The binder covers a face of the target made mostly of β-strands and their flanking loops, where hydrophobic side chains lie among charged ones. The target is a bacterial RelE-family toxin from a toxin-antitoxin system, and the binder is a 76-residue minibinder with three helices.

Target sequence: MAIRSFLHPGLERFARTGDTSGIVAQHAPKLNQLLAQLSFSGGSSLHLKQVPGFHSVKLKFQTELYAVKVNASWRLIFRIENGEICDLDYVQYH

Starting binder: PLSPEQKREIREDLEVIVRNGRELGVHPDAVLARTFLGYLLEQGVSRKEAHRIVRESEPIRQARFGPLIEEIRAEQ

A model of the two together, with the target as the first chain:
């Protein structure tokens, strides 16, 4: 198990059931690809760096926040804890 | 009421948040929300409750920090 928790309920429903009502429907193929890549990574930054648009920043409280690109204006953002993807969110820039 | 020092510290924190948002390609509030999540988890709030609090606090975060975030974004 590589994705432990979702902060975004619509993305969680999509990941578990394929229901696109809580995401932008046109993103579904890309989101499936990204979800598989995140699951395969086992939380390894070496594997994640190969995903387009990968970035990370360090936040307060010793938290590192990661991002990967869905498209020009959309990102998946998450934390990594004990080799698992946590608090996965799906956000729009602008 | 906040002291001048406390106001300066908040602005400095938001400046970092704005830069991090630009680096990740997300709105700074997404970074602020994640900073708040990290704080709640460090304080021992359960993950389920922390997620609820973060989601429900969005209007308060926008009201309290939104104007200053936009000011900082315009300057950077």
């Amino acid at each position: 198990m590589a994705i432990r928790s979702f902060l975004h309920p619509g993305l969680e429903r999509f990941a578990r059931t394929g229901d696109t009502s809580g995401i932008v429907a046109q993103h579904a193929p890309k989101l499936n690809q990204l979800l598989a890549q995140l699951s395969f990574s086992g939380g390894s930054s070496l594997h994640l760096k190969q995903v387009p648009g990968f970035h990370s920043v360090k936040l307060k409280f010793q938290t590192e926040l990661y991002a990967v690109k869905v498209n020009a204006s959309w990102r998946l953002i998450f934390r990594i804890e004990n080799g698992e993807i946590c608090d996965l969110d799906y956000v729009q820039y602008h | 009421p906040l002291s001048p020092e406390q106001k300066r510290e908040i602005r400095e924190d938001l400046e970092v948040i704005v830069r991090n948002g630009r680096e990740l390609g997300v709105h700074p509030d997404a970074v602020l929300a994640r900073t708040f999540l990290g704080y709640l988890l460090e304080q021992g709030v359960s993950r389920k409750e922390a997620h609820r609090i973060v989601r429900e606090s969005e209007p308060i975060r926008q009201a309290r920090f939104g104007p200053l975030i936009e000011e900082i974004r315009a300057e950077q």

All structures and outcomes here are computed, and none has been tested in the laboratory. Each variant mutates the running best, initially the starting binder, and is compared with it.

## Variant 1: G38I

Q: Is the G38I variant predicted to bind more tightly than the running best?

A: No, far less tightly. Gly38, in the binder's second helix, only grazes target Phe61 and Thr63. With isoleucine there, the binder finds no reliable placement, suggesting too little room for a branched side chain.

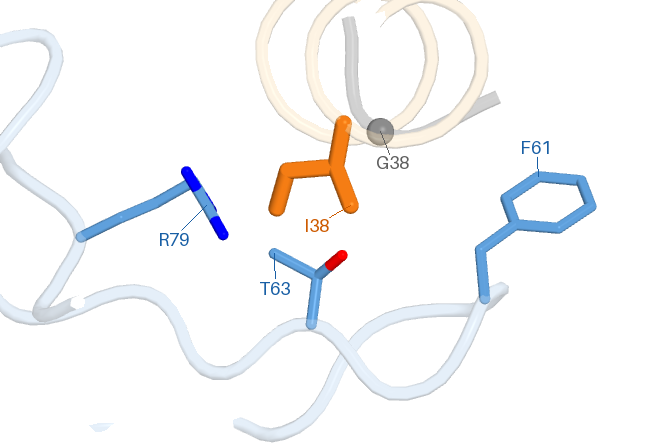
G38I laid onto the earlier pose near target Phe61, Thr63 and Arg79, with the old side chain gray, the new orange and target residues blue. In every panel, a dashed line is a polar contact in that particular model; the text counts only contacts that most of the models share.

## Variant 2: E58K

Q: Does E58K hurt predicted binding?

A: No, it helps, and is carried forward. Neither glutamate nor lysine at this third-helix position touches the target consistently. Binder His27 gains a backbone-to-backbone hydrogen bond with target Tyr93, while binder Arg34 loses its bond to the target's Ile77 backbone. These indirect changes leave the gain unexplained.

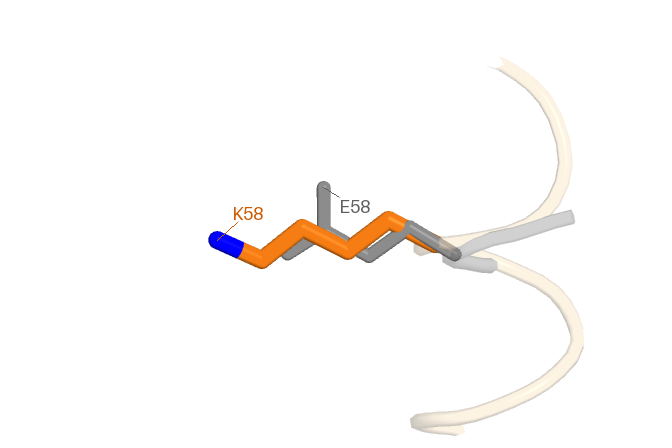
E58K, with no target residue close enough to draw.

## Variant 3: E23Y+L24Y

Q: Does E23Y+L24Y strengthen modelled binding?

A: No, it gets far weaker. In the binder's first helix, Glu23 rests against target His55 and Val57, while Leu24 nestles among target His55, Ser56, Val57, Leu65 and Ala67. The double mutant has no dependable pose. The rings may be too bulky, though neither can be blamed individually.

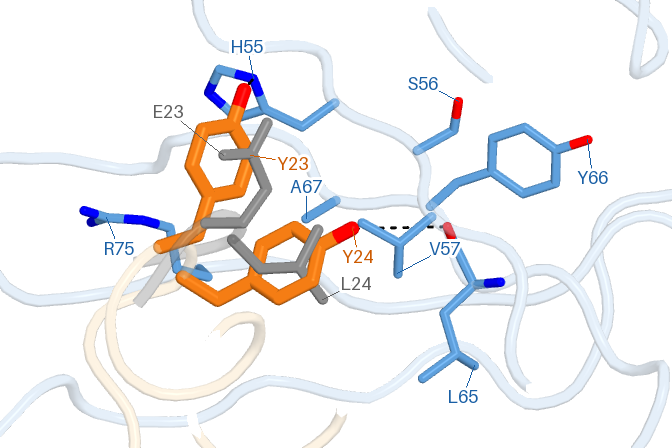
E23Y+L24Y near target His55, Val57, Leu65 and Ala67.

## Variant 4: H27I

Q: Would H27I be expected to raise or lower binding?

A: Lower it sharply, most likely. His27, in the binder's first connecting loop, lies against target His94 and pairs backbones with target Tyr93. With isoleucine, the docking becomes uncertain. A β-branched residue may disfavor the loop shape that allows this pairing.

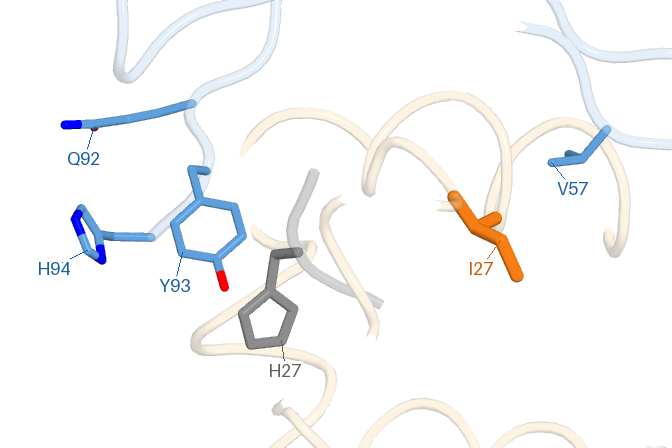
H27I laid onto the earlier pose near target Gln92, Tyr93 and His94.

## Variant 5: R55K

Q: How would predicted binding shift if the binder took on R55K?

A: It would probably not shift. Arg55, in the binder's third helix, touches target Pro9, which the shorter lysine no longer does steadily. Hydrogen bonds from binder His27 and His51 to the target's Tyr93 and Phe6 backbones also disappear. These contacts seem dispensable here, but without a gain Arg55 stays.

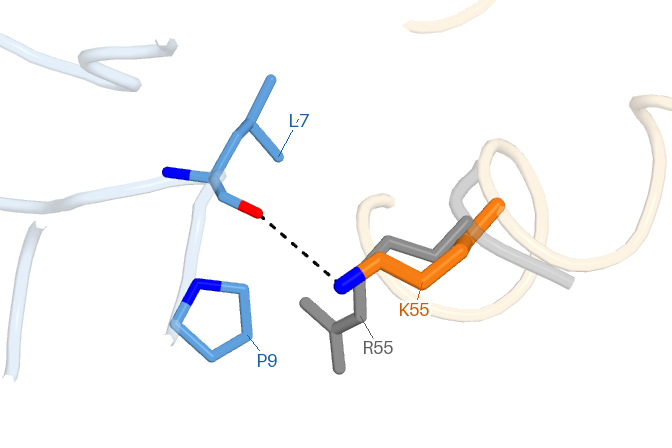
R55K near target Leu7 and Pro9.

## Variant 6: Y39H

Q: Does Y39H improve modelled binding, or is it a liability?

A: It's a liability. Tyr39, in the binder's second helix, leans against target Phe61, which histidine hardly reaches. Binder Arg34 also loses contact with target Leu7. New hydrogen bonds to the target's Gln92 and Ile77 backbones apparently cannot compensate for the smaller, more polar ring.

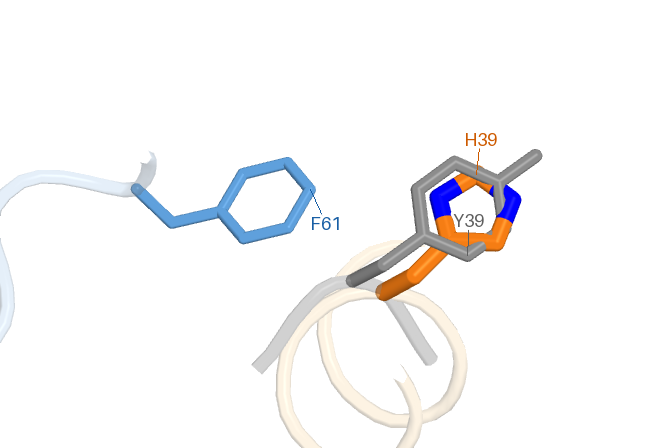
Y39H beside target Phe61.

## Variant 7: Y39Q

Q: Is the Y39Q variant expected to bind more tightly than the running best?

A: No, far less tightly. Glutamine removes the ring facing target Phe61, and no convincing complex emerges. The order of tyrosine, histidine, then glutamine suggests that this position needs a broad aromatic surface.

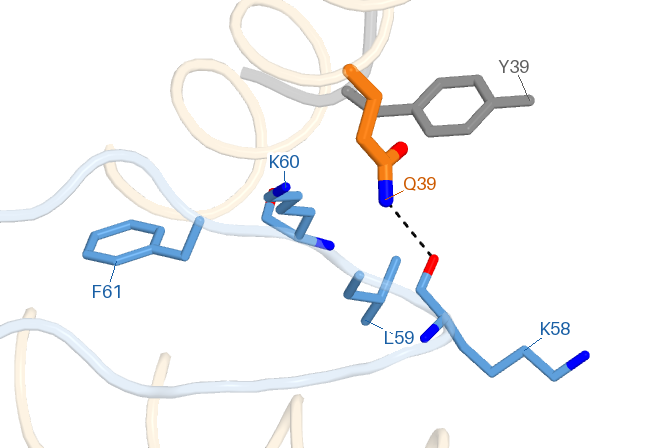
Y39Q near target Lys58, Leu59, Lys60 and Phe61.

## Variant 8: A30D

Q: Does A30D hurt computed binding?

A: No, it helps, and joins the running best. Ala30, early in the binder's second helix, merely brushes target Ile77 and Val91, whereas aspartate sits against Val91. Binder His27 trades its backbone bond with target Tyr93 for packing, and binder Arg73 now touches and hydrogen-bonds to that tyrosine. Binder Arg34 and Leu37 lose packing against target Leu7 and Asp87, respectively. The gain may reflect this wider resettling.

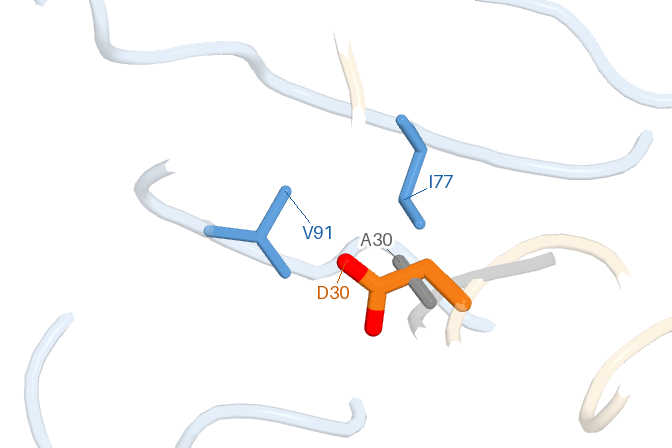
A30D beside target Ile77 and Val91.

## Variant 9: G21A+R34F

Q: Does G21A+R34F strengthen predicted binding?

A: Yes, and both mutations are kept. Position 21, in the binder's first helix, makes no lasting target contact either way, though alanine generally favors helices. In the second helix, Arg34 touches target Leu65 and Ile77 and bonds to the Asp87 backbone, but sits near the like-charged target Arg79.

Phenylalanine gives up that bond, removes the repulsion and spreads across target Leu7, Leu65, Ile77, Phe78, Arg79, Asp87 and Asp89. Binder Leu37 regains target Asp87 and binder His51 bonds to the target's Phe6 backbone, although binder Asp30 now approaches the like-charged target Asp89. A ring plausibly suits this partly hydrophobic patch, but neither mutation is tested alone.

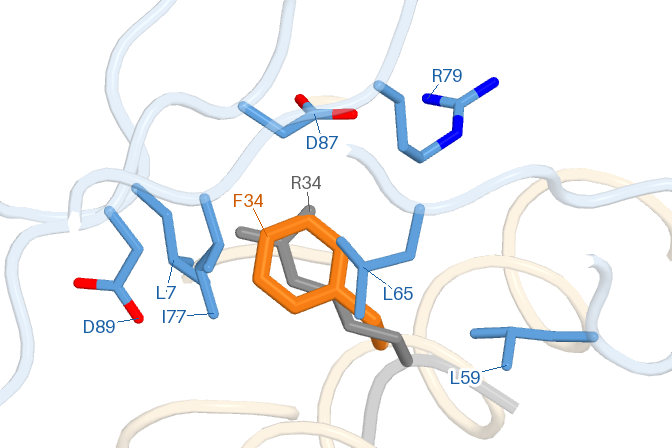
R34F among target Leu7, Leu65, Ile77, Arg79 and Asp87.

## Variant 10: R47F

Q: Would R47F be expected to raise or lower binding?

A: Lower it greatly, most likely. Arg47, in the binder's third helix, forms salt bridges with target Glu81 and Asp87, despite target Arg4 and Arg79 nearby. Phenylalanine cannot form them, and the binder's placement becomes unreliable. Here the attraction apparently outweighs the repulsion.

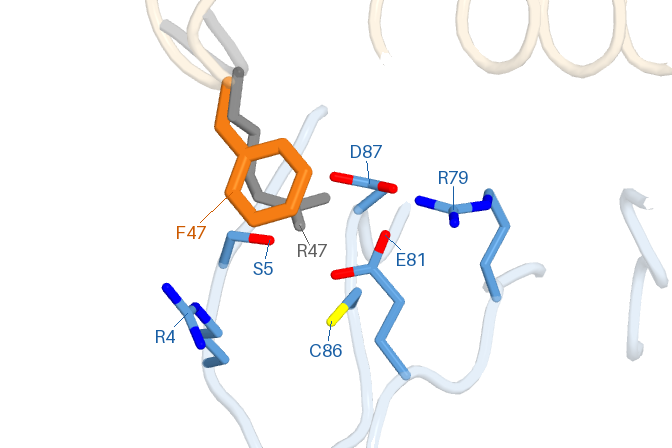
R47F laid onto the earlier pose near target Arg4, Arg79, Glu81 and Asp87.

## Variant 11: E23D

Q: How would modelled binding shift with E23D?

A: It would probably not shift. The shorter aspartate only skims target His55 and Val57, against which binder Glu23 rests, so that packing seems to contribute little. Glu23 remains.

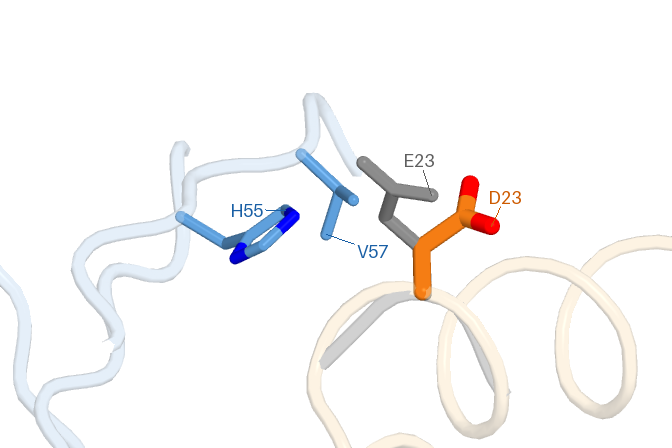
E23D beside target His55 and Val57.

## Variant 12: L37F+G38V

Q: Does L37F+G38V improve predicted binding, or is it a liability?

A: It's a severe liability. In the binder's second helix, Phe37 adds target Leu7 to leucine's contact with target Asp87, and Val38 presses against target Phe61 and Thr63. New hydrogen bonds reach the target's Lys58 and Leu7 backbones, but binder Val31 loses target Leu59 and binder Phe34 loses target Asp89. Added bulk may displace the helix, which fits G38I, though Phe37 could share responsibility.

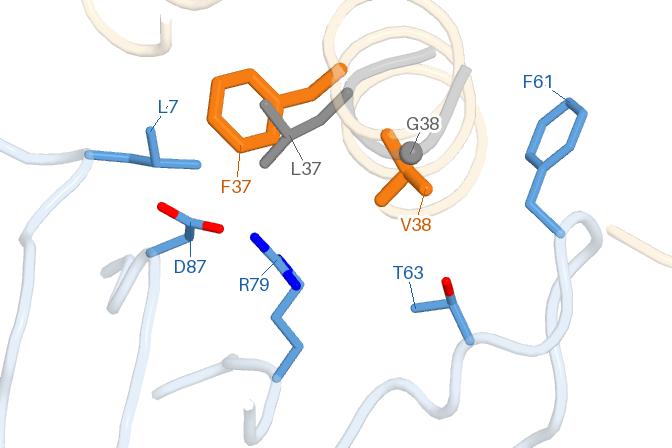
L37F+G38V near target Leu7, Phe61, Thr63 and Asp87.

## Variant 13: D30A

Q: Is the D30A variant predicted to bind more tightly than the running best?

A: No, about as tightly, so binder Asp30 stays. Alanine still touches target Val91 and removes the repulsion with target Asp89. Aspartate's earlier advantage may depend on its surroundings, which now include binder Ala21 and Phe34.

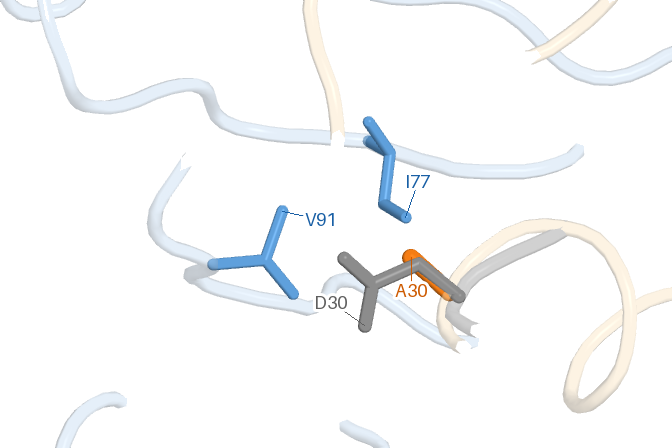
D30A beside target Ile77 and Val91.

## Variant 14: L24M

Q: Does L24M hurt modelled binding?

A: No, it is essentially unchanged, and binder Leu24 is retained. Methionine covers nearly the same patch, exchanging target Ser56 for Tyr66 and preserving the backbone hydrogen bond to target Arg75. Binder Glu23 slips off target Val57. Either aliphatic hydrophobic side chain appears to fit.

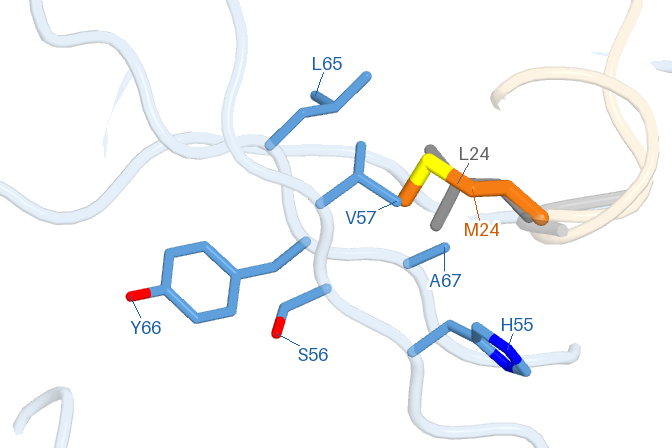
L24M among target His55, Val57, Leu65, Tyr66 and Ala67.

## Variant 15: N20Q

Q: Does N20Q strengthen computed binding?

A: No, it stays about the same, and binder Asn20 remains. Glutamine keeps this first-helix position against target Val57 and adds a hydrogen bond to the target's Lys58 backbone. That bond may simply replace one with water.

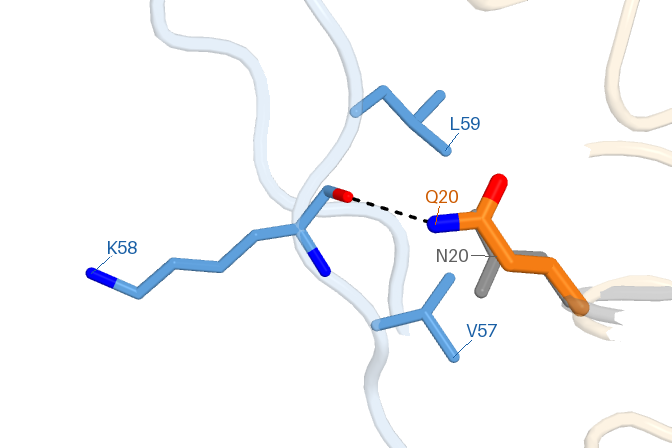
N20Q near target Val57, Lys58 and Leu59.

## Variant 16: N20I+G38Y

Q: Would N20I+G38Y be expected to raise or lower binding?

A: Lower it substantially, most likely. Binder Ile20 touches target Leu59 as well as Val57, and binder Tyr38 meets target Phe61 and bonds to its backbone. However, binder Thr35 and Tyr39 both lose Phe61, and binder Val31 moves from target Leu59 to Leu65. Tyr38 may crowd out its neighbors, though Ile20's effect cannot be separated.

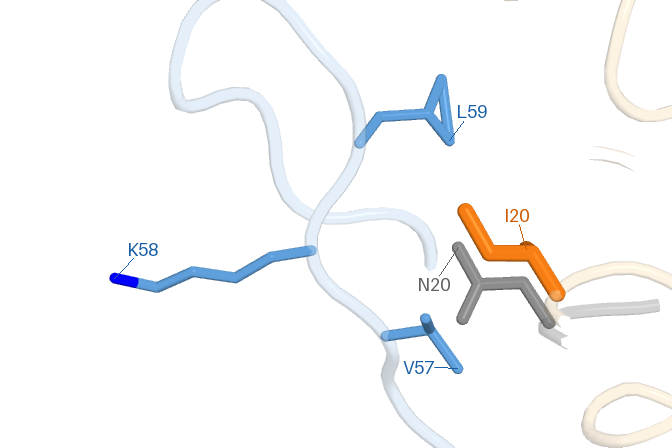
N20I near target Val57, Lys58 and Leu59.

## Variant 17: L41E

Q: How would predicted binding shift with L41E?

A: It would probably not shift, so binder Leu41 stays. This second-helix leucine lies at the fringe of target Arg79, Glu81 and Asp87. Glutamate forms a salt bridge with Arg79 but also nears Glu81, and the attraction and repulsion may cancel.

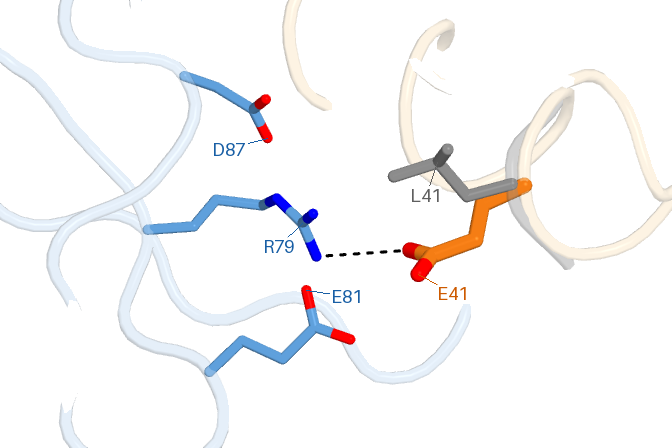
L41E near target Arg79, Glu81 and Asp87.

## Variant 18: F34L+E42I

Q: Does F34L+E42I improve modelled binding, or is it a liability?

A: It's a major liability. Binder Leu34 keeps target Leu65 and Ile77 but otherwise moves toward target His55, Val57 and Ala67. Along the same helix, Ile42 adds target Leu59 to glutamate's contact with target Phe61. Binder Val31, Thr35 and His51 lose their packing against target Leu59, Phe61 and Asp87, respectively. The binder appears to slide out of position, perhaps for want of the ring, though either mutation could contribute.

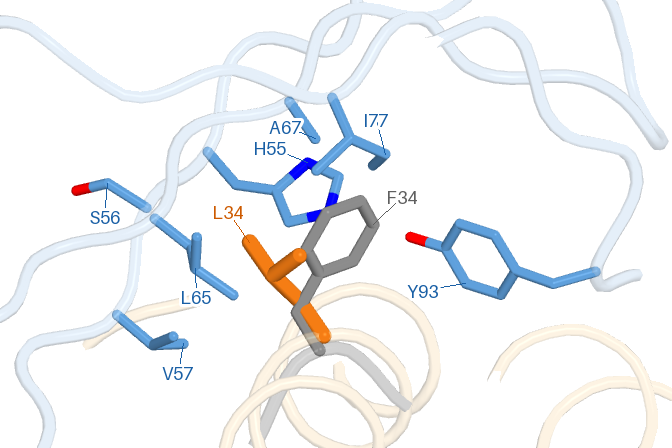
F34L, with the old binder laid onto the new pose, near target His55, Val57, Leu65 and Ile77.

## What the predictions favor

The overall best carries G21A+A30D+R34F+E58K. It is predicted to bind far better than the starting binder, with a confidently modelled interface.

Final binder: PLSPEQKREIREDLEVIVRNARELGVHPDDVLAFTFLGYLLEQGVSRKEAHRIVRESKPIRQARFGPLIEEIRAEQ

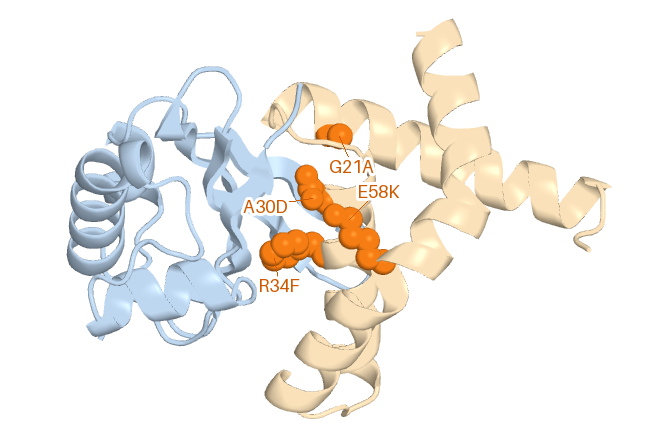
The final complex, with the target pale blue, the binder pale orange and side chains that differ from the start as orange spheres.

The predictions favor hydrophobic contacts across the target's strands: leucine or methionine at binder position 24, against target Val57, Leu65 and Ala67, and probably phenylalanine at 34, against target Leu7, Leu65 and Ile77. Target Phe61 appears to want a large aromatic partner at binder position 39, with glycine at 38 leaving room. Target Glu81 and Asp87 call for a positive charge, supplied by binder Arg47. Binder His27 is worth keeping beside target Tyr93, as is binder Lys58, although its benefit is unexplained.

Binder positions 20, 23, 30, 41 and 55 tolerate certain substitutions with little predicted change. The models argue against bulk at 38, paired tyrosines at 23 and 24, isoleucine at 27, smaller polar residues at 39 and phenylalanine at 47. New contacts alone are a poor guide, since an added bond may bring no predicted gain and a larger side chain may displace contacts already in place.